# Sequence changes in a minibinder modelled against streptococcal dTDP-4-dehydrorhamnose reductase

## Target, site and starting design

The target was dTDP-4-dehydrorhamnose reductase from Streptococcus, an enzyme that completes the synthesis of dTDP-L-rhamnose, a sugar donor for bacterial surface polysaccharides. The sequence modelled may be one domain of the protein. The binder was a minibinder of 74 residues. All structures and binding outcomes described here were computed from models of the complex; none was measured.

Target sequence: MFDGNKPVGQEWEVDDQPDPQTEYGRTKRMGEELVEKHVTNYYIIRTAWVFGNYGKNFVFTMQNLAKTHKTLTVVNDQHGRPTWTRTLAEFMTYLAENRKDYGYYHLSNDVEEDTTWYDFAVEILKDTDVEVKPVDSSQFPAKAKRPLNSTMSLAKAKATGFVIPTWQDALKEFCKQEVK

Starting binder sequence: DKNKKSVILVRVKGNPVFALEIKKRNEDGSMDIELINIKTGKREEVTVKSAQELKEKIDEFASLTGEDFLDVDQ

Modelled complex:
Amino acid sequence: MFDGNKPVGQEWEVDDQPDPQTEYGRTKRMGEELVEKHVTNYYIIRTAWVFGNYGKNFVFTMQNLAKTHKTLTVVNDQHGRPTWTRTLAEFMTYLAENRKDYGYYHLSNDVEEDTTWYDFAVEILKDTDVEVKPVDSSQFPAKAKRPLNSTMSLAKAKATGFVIPTWQDALKEFCKQEVK
Amino acid sequence: DKNKKSVILVRVKGNPVFALEIKKRNEDGSMDIELINIKTGKREEVTVKSAQELKEKIDEFASLTGEDFLDVDQ
Repeated sequence: MFDGNKPVGQEWEVDDQPDPQTEYGRTKRMGEELVEKHVTNYYIIRTAWVFGNYGKNFVFTMQNLAKTHKTLTVVNDQHGRPTWTRTLAEFMTYLAENRKDYGYYHLSNDVEEDTTWYDFAVEILKDTDVEVKPVDSSQFPAKAKRPLNSTMSLAKAKATGFVIPTWQDALKEFCKQEVK
Repeated sequence: DKNKKSVILVRVKGNPVFALEIKKRNEDGSMDIELINIKTGKREEVTVKSAQELKEKIDEFASLTGEDFLDVDQ
């Protein structure tokens, strides 16, 4: 991903360079170089905060913790947007079917407001009696450093004509389809 | 060298996670595809008959890329 140094409230553009000095930045660039080297007709979609029906994800983690906790603490200084796997699948299908321009894209679900993990947790648990409290990531100093702003510009994806649902609408639809 | 295949690579938080290769677009509108889970090496080769079937296949594969990106305090 990027080095995370853009000011909060700004978004990373598709042509912003990943920072190869971090382990994540170096790993990402190496994978992209392999595709560029072997394939002429390619799309590379950068995403984050993925949730879907299988595996581990933040939605399932919040829902499970809510079963045993009256209060949860979630960082409010790490910014980004959630990505529902269905929205991702729809975009990939749209690119392929409509033969949109090859190259790099960012994709996440959309929102006008600045969004943090805390905001996502509040929405996930809004119909429960669990109290979600915001904290700064500085309260977890033993954790690996994480970028404060991972918000990606969706301008190129929107320019294809693809309509990107809000992450709140995506979450609502996801929860309707997740019958436990 | 030029390659007629179309590939979509998906990266989650900087890591390549899965790829979709469109190997052939058939005259009846179907597509021969391969989905590749980069972390596990699992591959699925299938002919999808519609855009809806393509979306369903991708959604299933992409769900395996979900990650808990935050530590939470109890």

The site combined an exposed strand edge (target Y43 to T47), a helix presenting L88, A89, M92, T93 and A96, and loops around W49 to K56. Basic target residues, including K28, R86, R99 and R146, lay around these surfaces. In the starting model, the binder's first strand ran along the target's strand edge with backbone hydrogen bonds, its second strand faced M92 and A96, and its helix covered A89, T93, T85 and Y54.

Each candidate below was built from the current lead, meaning the best design up to that point, and was compared with it.

## I58Q, S63A and F69I

This candidate combined three changes. On the binder's helix, I58 packed against target A89 and M92, while S63 touched G52, N53 and Y54 and hydrogen-bonded to T85 and the backbone of N53. F69, in the C-terminal loop, was only loosely near V50. For this binder, I58Q, S63A and F69I together were predicted to hinder binding strongly, and the lead was unchanged. The model gave no reliable placement for the new side chains, so contacts cannot explain the result. One plausible factor is that glutamine put a polar group where isoleucine had met a greasy surface.

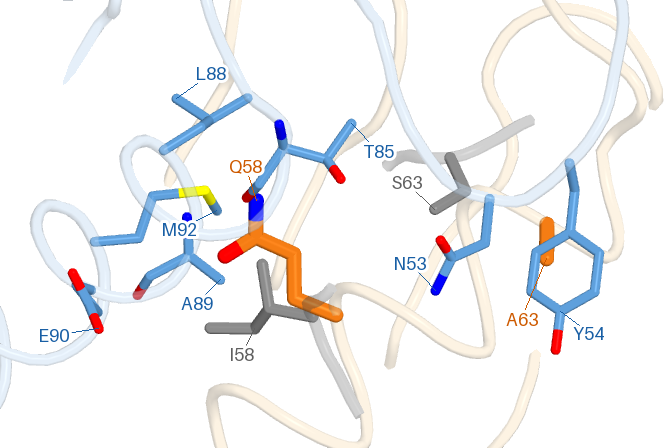
Close-up of I58Q and S63A laid onto the earlier design's pose, with the old side chains in gray, the new ones in orange and target residues including A89, M92, N53 and T85 in blue. These views use one predicted model apiece and draw its polar contacts as dashes; the text counts only contacts that most of the models share.

## K13E

The single change was at position 13, in the loop after the binder's first strand. K13 shared backbone hydrogen bonds with target T47, and its side chain had no listed partner. Seemingly, the K13E variant's predicted affinity for the target was higher than that of the current lead, so K13E was carried forward. E13 kept the backbone pairing, packed against A48 and formed a salt bridge with R146. The likely reason is charge: an acid suits a neighbourhood containing a target arginine better than a lysine does.

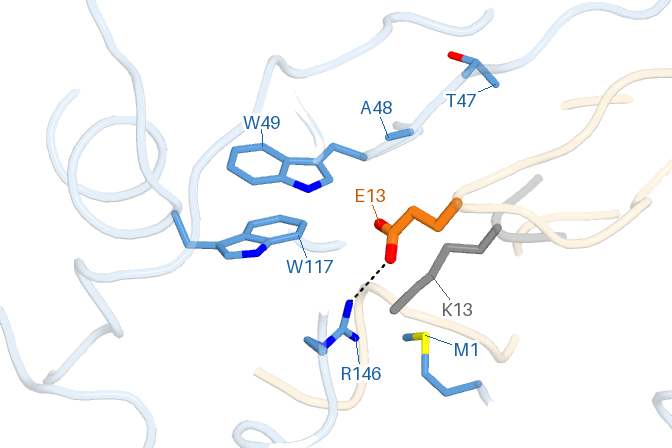
Close-up of K13E near target residues T47, A48 and R146.

## N3P, S6D and I58Y

N3, in the N-terminal loop, had no steady target contact. S6, on the first strand, packed against N41, and I58 lay against A89 and M92. For the binder carrying N3P, S6D and I58Y, association with the target was predicted to be strongly disfavored relative to the current lead, which stayed in place. D6 moved to Y102, with a hydrogen bond and packing, and Y58 still reached A89 and M92. Contacts were lost elsewhere, between L9 and V35, F18 and L88, and L54 and T93. The bulkier tyrosine may have disturbed this packing, but the three changes were not separated.

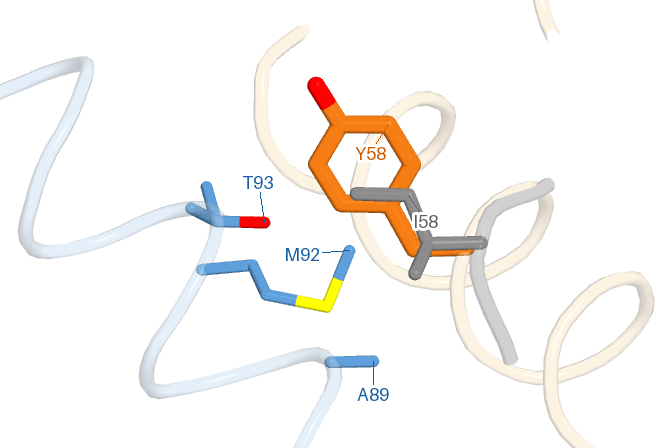
Close-up of I58Y with target residues A89, M92 and T93.

## E13H, K39S and D71F

E13 paired with T47 through the backbone, packed on A48 and bridged to R146. K39 had no steady target contact, and D71 sat loosely near R146. Engineered into the current lead, E13H, K39S and D71F together were predicted to loosen binding to the target by a large margin, and none was kept. H13 retained the T47 pairing and gained contact with W49, including a hydrogen bond to its backbone, but the salt bridge disappeared and the whole pose shifted. Removing two acids near R146 is a plausible contributor, though the individual effects remain unknown.

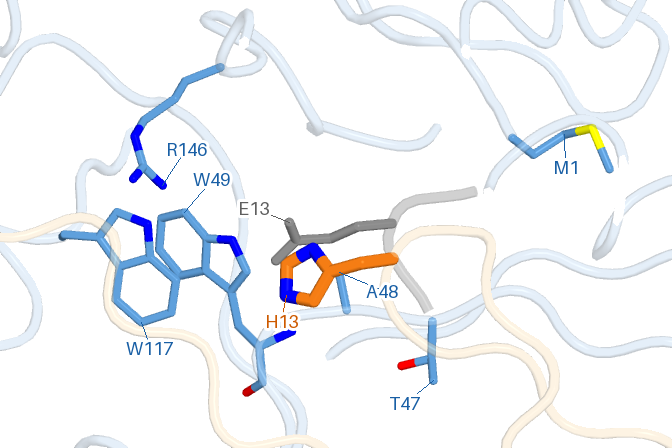
Close-up of E13H near target residues A48, W49 and R146.

## V7L, N15Q and I38V

V7, on the first strand, packed on V39 and paired with N41 and Y43 through the backbone. N15 was loosely near Y24, and I38, in a loop, had no steady contact. V7L, N15Q and I38V — predicted call: about no difference; the lead stood. L7 kept the backbone pairing but lost the V39 packing, while Q15 packed against K28. Leucine preserved the greasy character of position 7, which may be why the swap was tolerated.

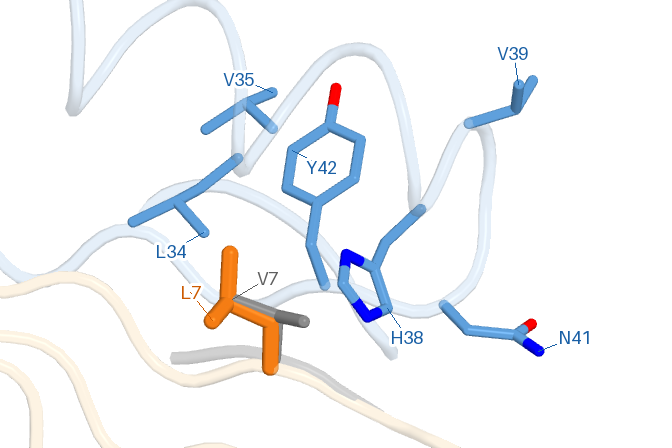
Close-up of V7L with target residues V35, V39, N41 and Y42.

## V7I, L9I and F18I

Here V7 again packed on V39. L9, also on the first strand, packed on E32, V35 and I44 and paired with Y43 and I45, while F18, on the second strand, covered L88 and M92. Relative to the current lead, the V7I, L9I and F18I candidate probably binds about the same, by prediction, and the lead was retained. I7 reached L34, H38 and Y42, and I9 turned to T27; both kept their backbone pairing. I18 lost its steady contacts, but V10 newly met L88. That exchange of greasy contacts may have offset the loss.

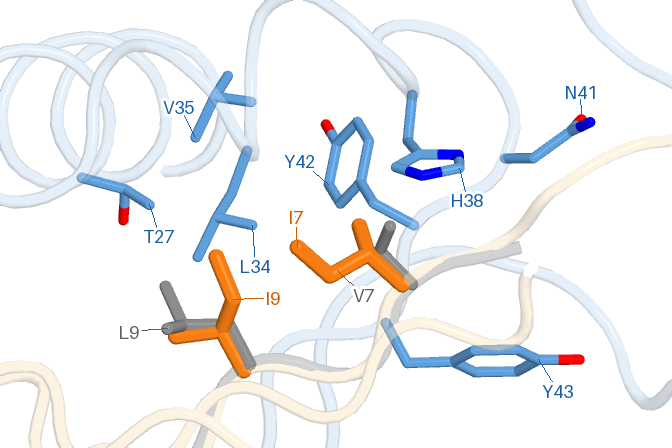
Close-up of V7I and L9I with target residues including T27, L34, H38 and Y43.

## N15H, L54Q and S63A

N15 was again only loosely near Y24. On the helix, L54 packed on T93, and S63 packed on G52 and Y54 while hydrogen-bonding to T85 and the backbone of N53. For this binder, N15H, L54Q and S63A were predicted to hinder binding severely as a set, so the lead did not change. Q54 formed a hydrogen bond with T93. A63 kept its packing on G52 and Y54 but lost both hydrogen bonds, because alanine has no hydroxyl group. That loss is a reasonable suspect, not an isolated cause.

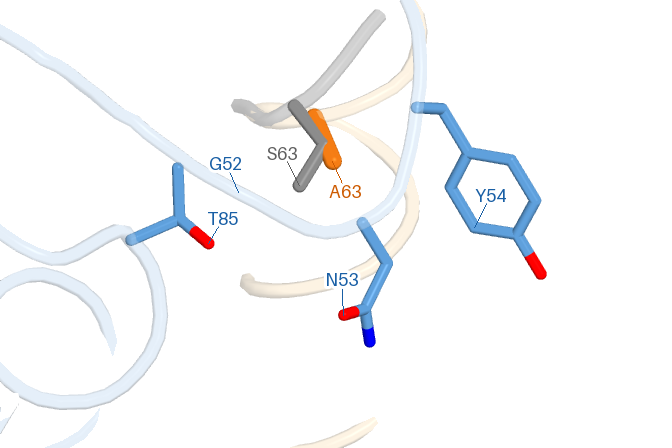
Close-up of S63A with target residues G52, N53, Y54 and T85.

## E13D, I38N and E60V

E13 still packed on A48 and bridged to R146. I38 had no steady contact, and E60, on the helix, packed on Y54. Seemingly, the E13D, I38N and E60V variant's predicted affinity for the target was about the same as that of the current lead, which was kept. D13 retained the T47 pairing and A48 packing but not the modelled salt bridge. N38 touched M30, and V60 stayed on Y54. Aspartate preserved the negative charge near R146, which may matter more than a close ion pair.

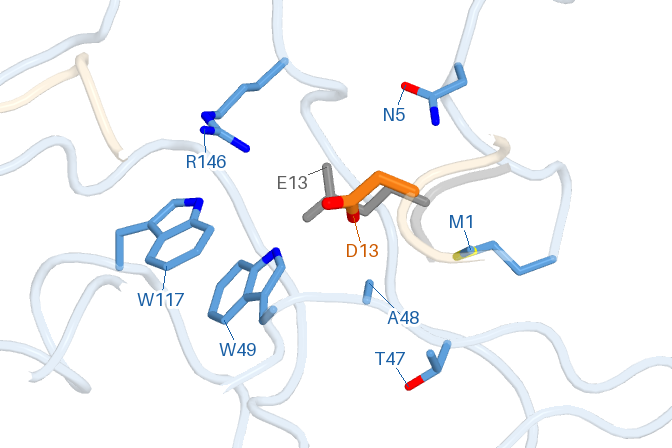
Close-up of E13D near target residues T47, A48 and R146.

## V12Y

This candidate carried one change, near the end of the first strand, where V12 packed on T47 and V50. For the binder carrying V12Y, association with the target was predicted to be disfavored relative to the current lead, and valine was kept. Y12 still met T47 and V50 and added A48 and W49, so the listed contacts do not account for the decline. The larger ring may simply have fitted this spot less well.

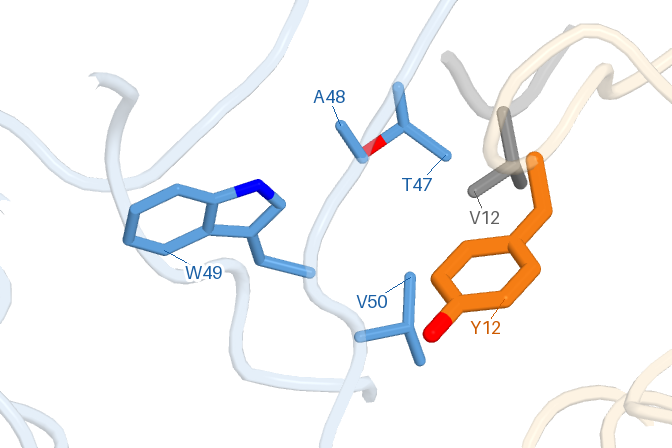
Close-up of V12Y with target residues T47, A48, W49 and V50.

## N3A

The only change was in the N-terminal loop, where N3 had no steady contact with the target. Engineered into the current lead, the N3A mutation was predicted to preserve binding to the target at about the same level, and the lead stayed as it was. A3 also made no steady contact. Elsewhere, E67 gained packing on G55 and K56. A residue that does not meet the target would be expected to matter little.

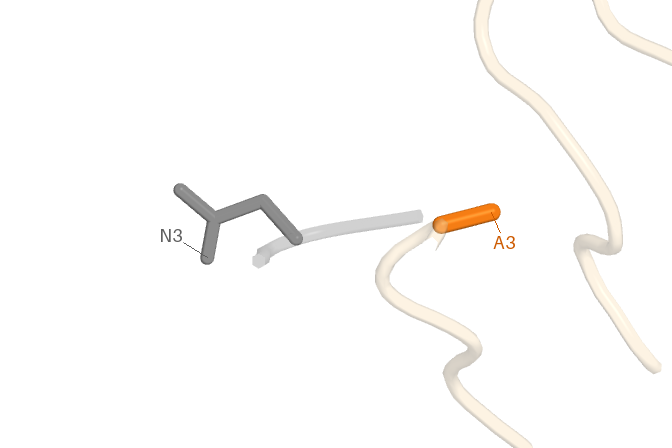
Close-up of N3A, the old binder laid onto the new pose, with no target residue close enough to be drawn.

## I8V

I8, in the middle of the first strand, packed on Y43, I45 and M92. I8V — predicted call: worse; isoleucine was retained. V8 was left only loosely near Y43 and I45, and its contact with M92 was gone. L9 also lost V35, and R11 lost I44, although D68 gained a hydrogen bond to T61. Valine's shorter side chain probably filled this greasy pocket less completely.

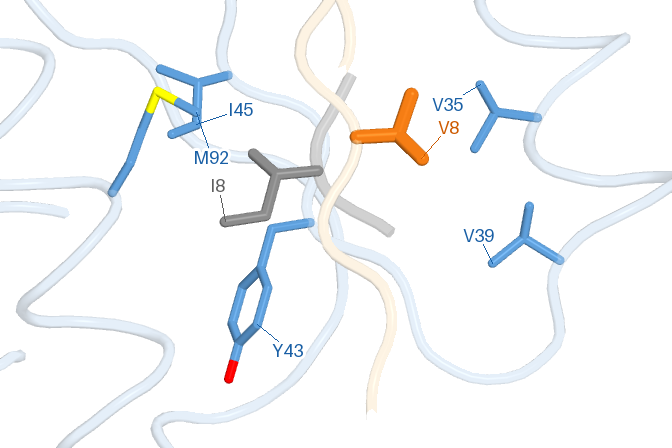
Close-up of I8V with target residues Y43, I45 and M92.

## D59N, S63P and D71S

On the helix, D59 hydrogen-bonded to T85 and formed a salt bridge with R86, and S63 made its contacts with G52, N53, Y54 and T85. D71 was loosely near R146. Relative to the current lead, the D59N, S63P and D71S candidate probably binds much worse, by prediction, and nothing was carried forward. The pose shifted: N59 was left with only loose contacts, and P63 packed on Y54 alone. Proline cannot replace serine's hydrogen bonds and tends to disturb helices, so it may have contributed.

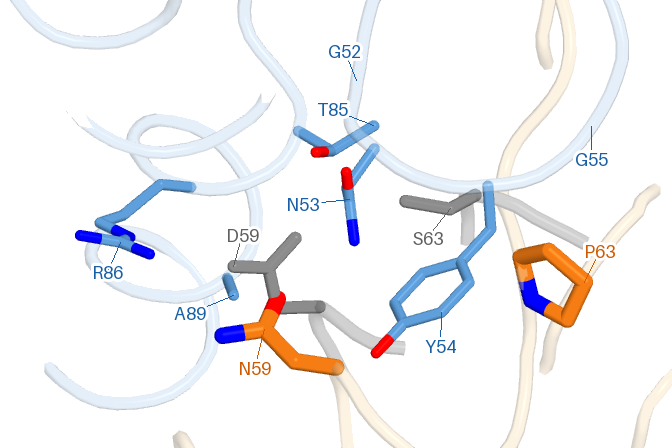
Close-up of D59N and S63P with target residues G52, Y54, T85 and R86.

## I22E, E67D and L70I

I22, on the second strand, was loosely near A96, and E67, after the helix, was loosely near K56. L70, further along the same loop, had no steady contact in the lead. For this binder, I22E, E67D and L70I were together predicted to hinder binding by a large margin, and the lead remained. E22 came only loosely near R99, D67 lost its contact, and I70 packed on F58, T61 and W117. Packing was lost between S6 and N41 and between A51 and E97. The contacts do not reveal which change was responsible.

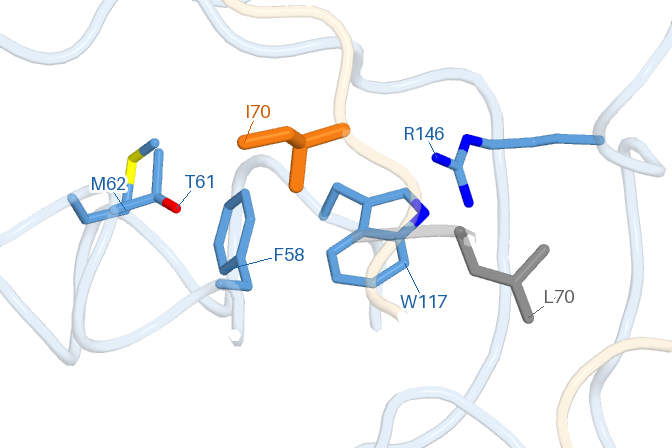
Close-up of L70I, the old binder laid onto the new pose, with target residues F58, T61 and W117.

## V7F, D59N and D73N

V7 packed on V39 and paired with N41 and Y43. D59 hydrogen-bonded to T85 and bridged to R86, and D73, near the C-terminus, bridged to R146. Seemingly, the V7F, D59N and D73N variant's predicted affinity for the target was higher than that of the current lead, so all three changes were carried forward. F7 packed on V35 and kept its pairing with Y43. N59 held T85 and R86 through hydrogen bonds, while N73 lost its salt bridge. K4 gained a hydrogen bond to Y102, and P16 packed on T27. Phenylalanine's larger greasy surface may have helped, but the gain belongs to the set.

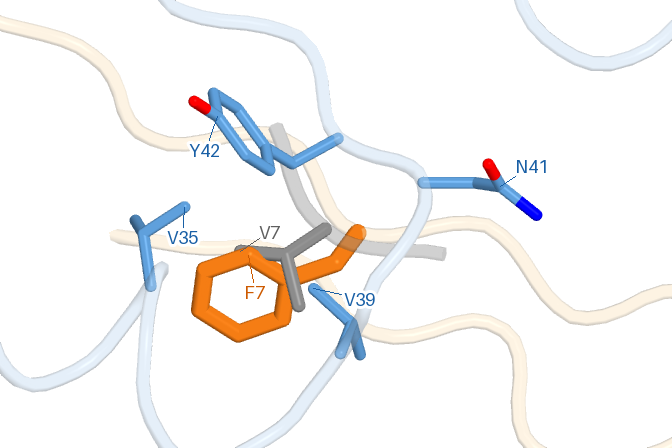
Close-up of V7F with target residues V35, V39, N41 and Y42.

## L9I

L9 packed on G31 and I44 and paired with Y43 and I45 through the backbone. For the binder carrying L9I alone, association with the target was predicted to be roughly on par with the current lead, and leucine stayed. I9 kept the pairing and the I44 contact, exchanging G31 for T27, while R11 gained a salt bridge with E23. The two side chains are similarly sized and equally greasy, which probably explains the tolerance.

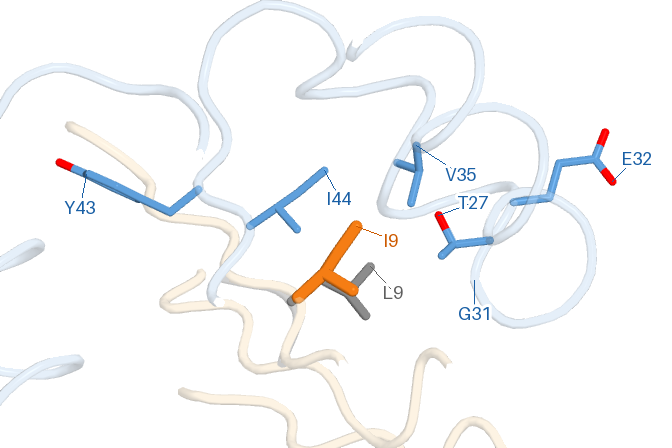
Close-up of L9I with target residues T27, G31, Y43 and I44.

## R11Q

R11, on the first strand, packed on I44, paired with I45 and T47 through the backbone, and lay close to the like-charged R46. Engineered into the current lead, the R11Q mutation was predicted to preserve binding to the target at about the same level, and arginine was retained. Q11 kept the pairing and packed on both I44 and R46. Losing a positive charge beside another positive charge would not be expected to cost much.

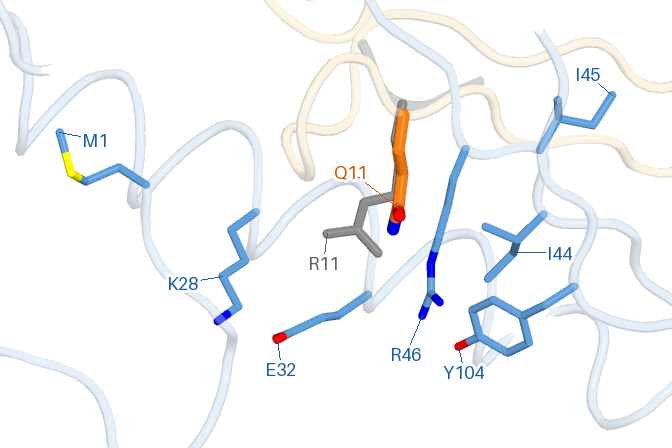
Close-up of R11Q with target residues I44, I45 and R46.

## Final design

The overall best design carried K13E, V7F, D59N and D73N, and was predicted to bind far better than the starting design.

Final binder sequence: DKNKKSFILVRVEGNPVFALEIKKRNEDGSMDIELINIKTGKREEVTVKSAQELKEKINEFASLTGEDFLDVNQ

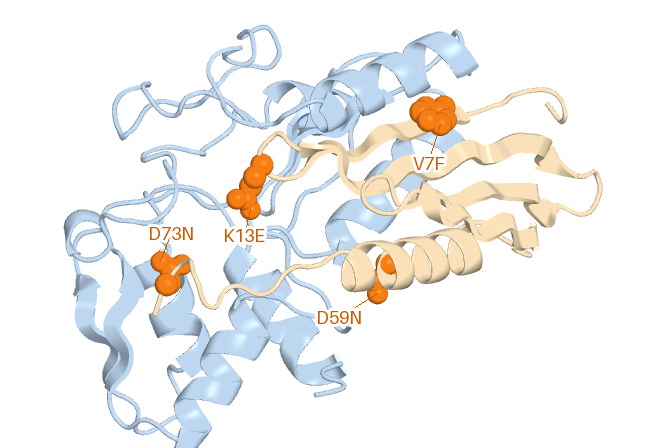
The whole final complex, with the target in pale blue, the binder in pale orange and the side chains that differ from the start as orange spheres.

## What this target wants from a binder

The predictions favor a first strand that pairs with the target's Y43 to T47 edge and presents greasy side chains. Position 8 carried the clearest requirement: isoleucine, reaching M92, was preferred to the shorter valine. Position 12 favored compact valine over tyrosine. Position 9 accepted leucine or isoleucine, and position 7 tolerated several greasy residues, with phenylalanine present in the improved set. Position 11 did not need its positive charge.

At position 13, an acid near R146 is favored: glutamate improved on lysine by itself, and aspartate was tolerated within a set. Histidine appeared only in a much weaker combination.

On the helix, the safer choices are isoleucine at 58, against A89 and M92, and serine at 63, near Y54 and T85. Every candidate that altered either position was predicted to be much worse, but always alongside other changes. Asparagine at 59 fitted the improved set, where it held T85 and R86, yet also appeared in a poor one, so its own effect is unsettled.

The predictions therefore advise against trimming the contact with M92, crowding position 12, or placing a positive charge at position 13. They also suggest caution about removing the hydroxyl at position 63. Added contacts alone were not a reliable guide, as V12Y showed.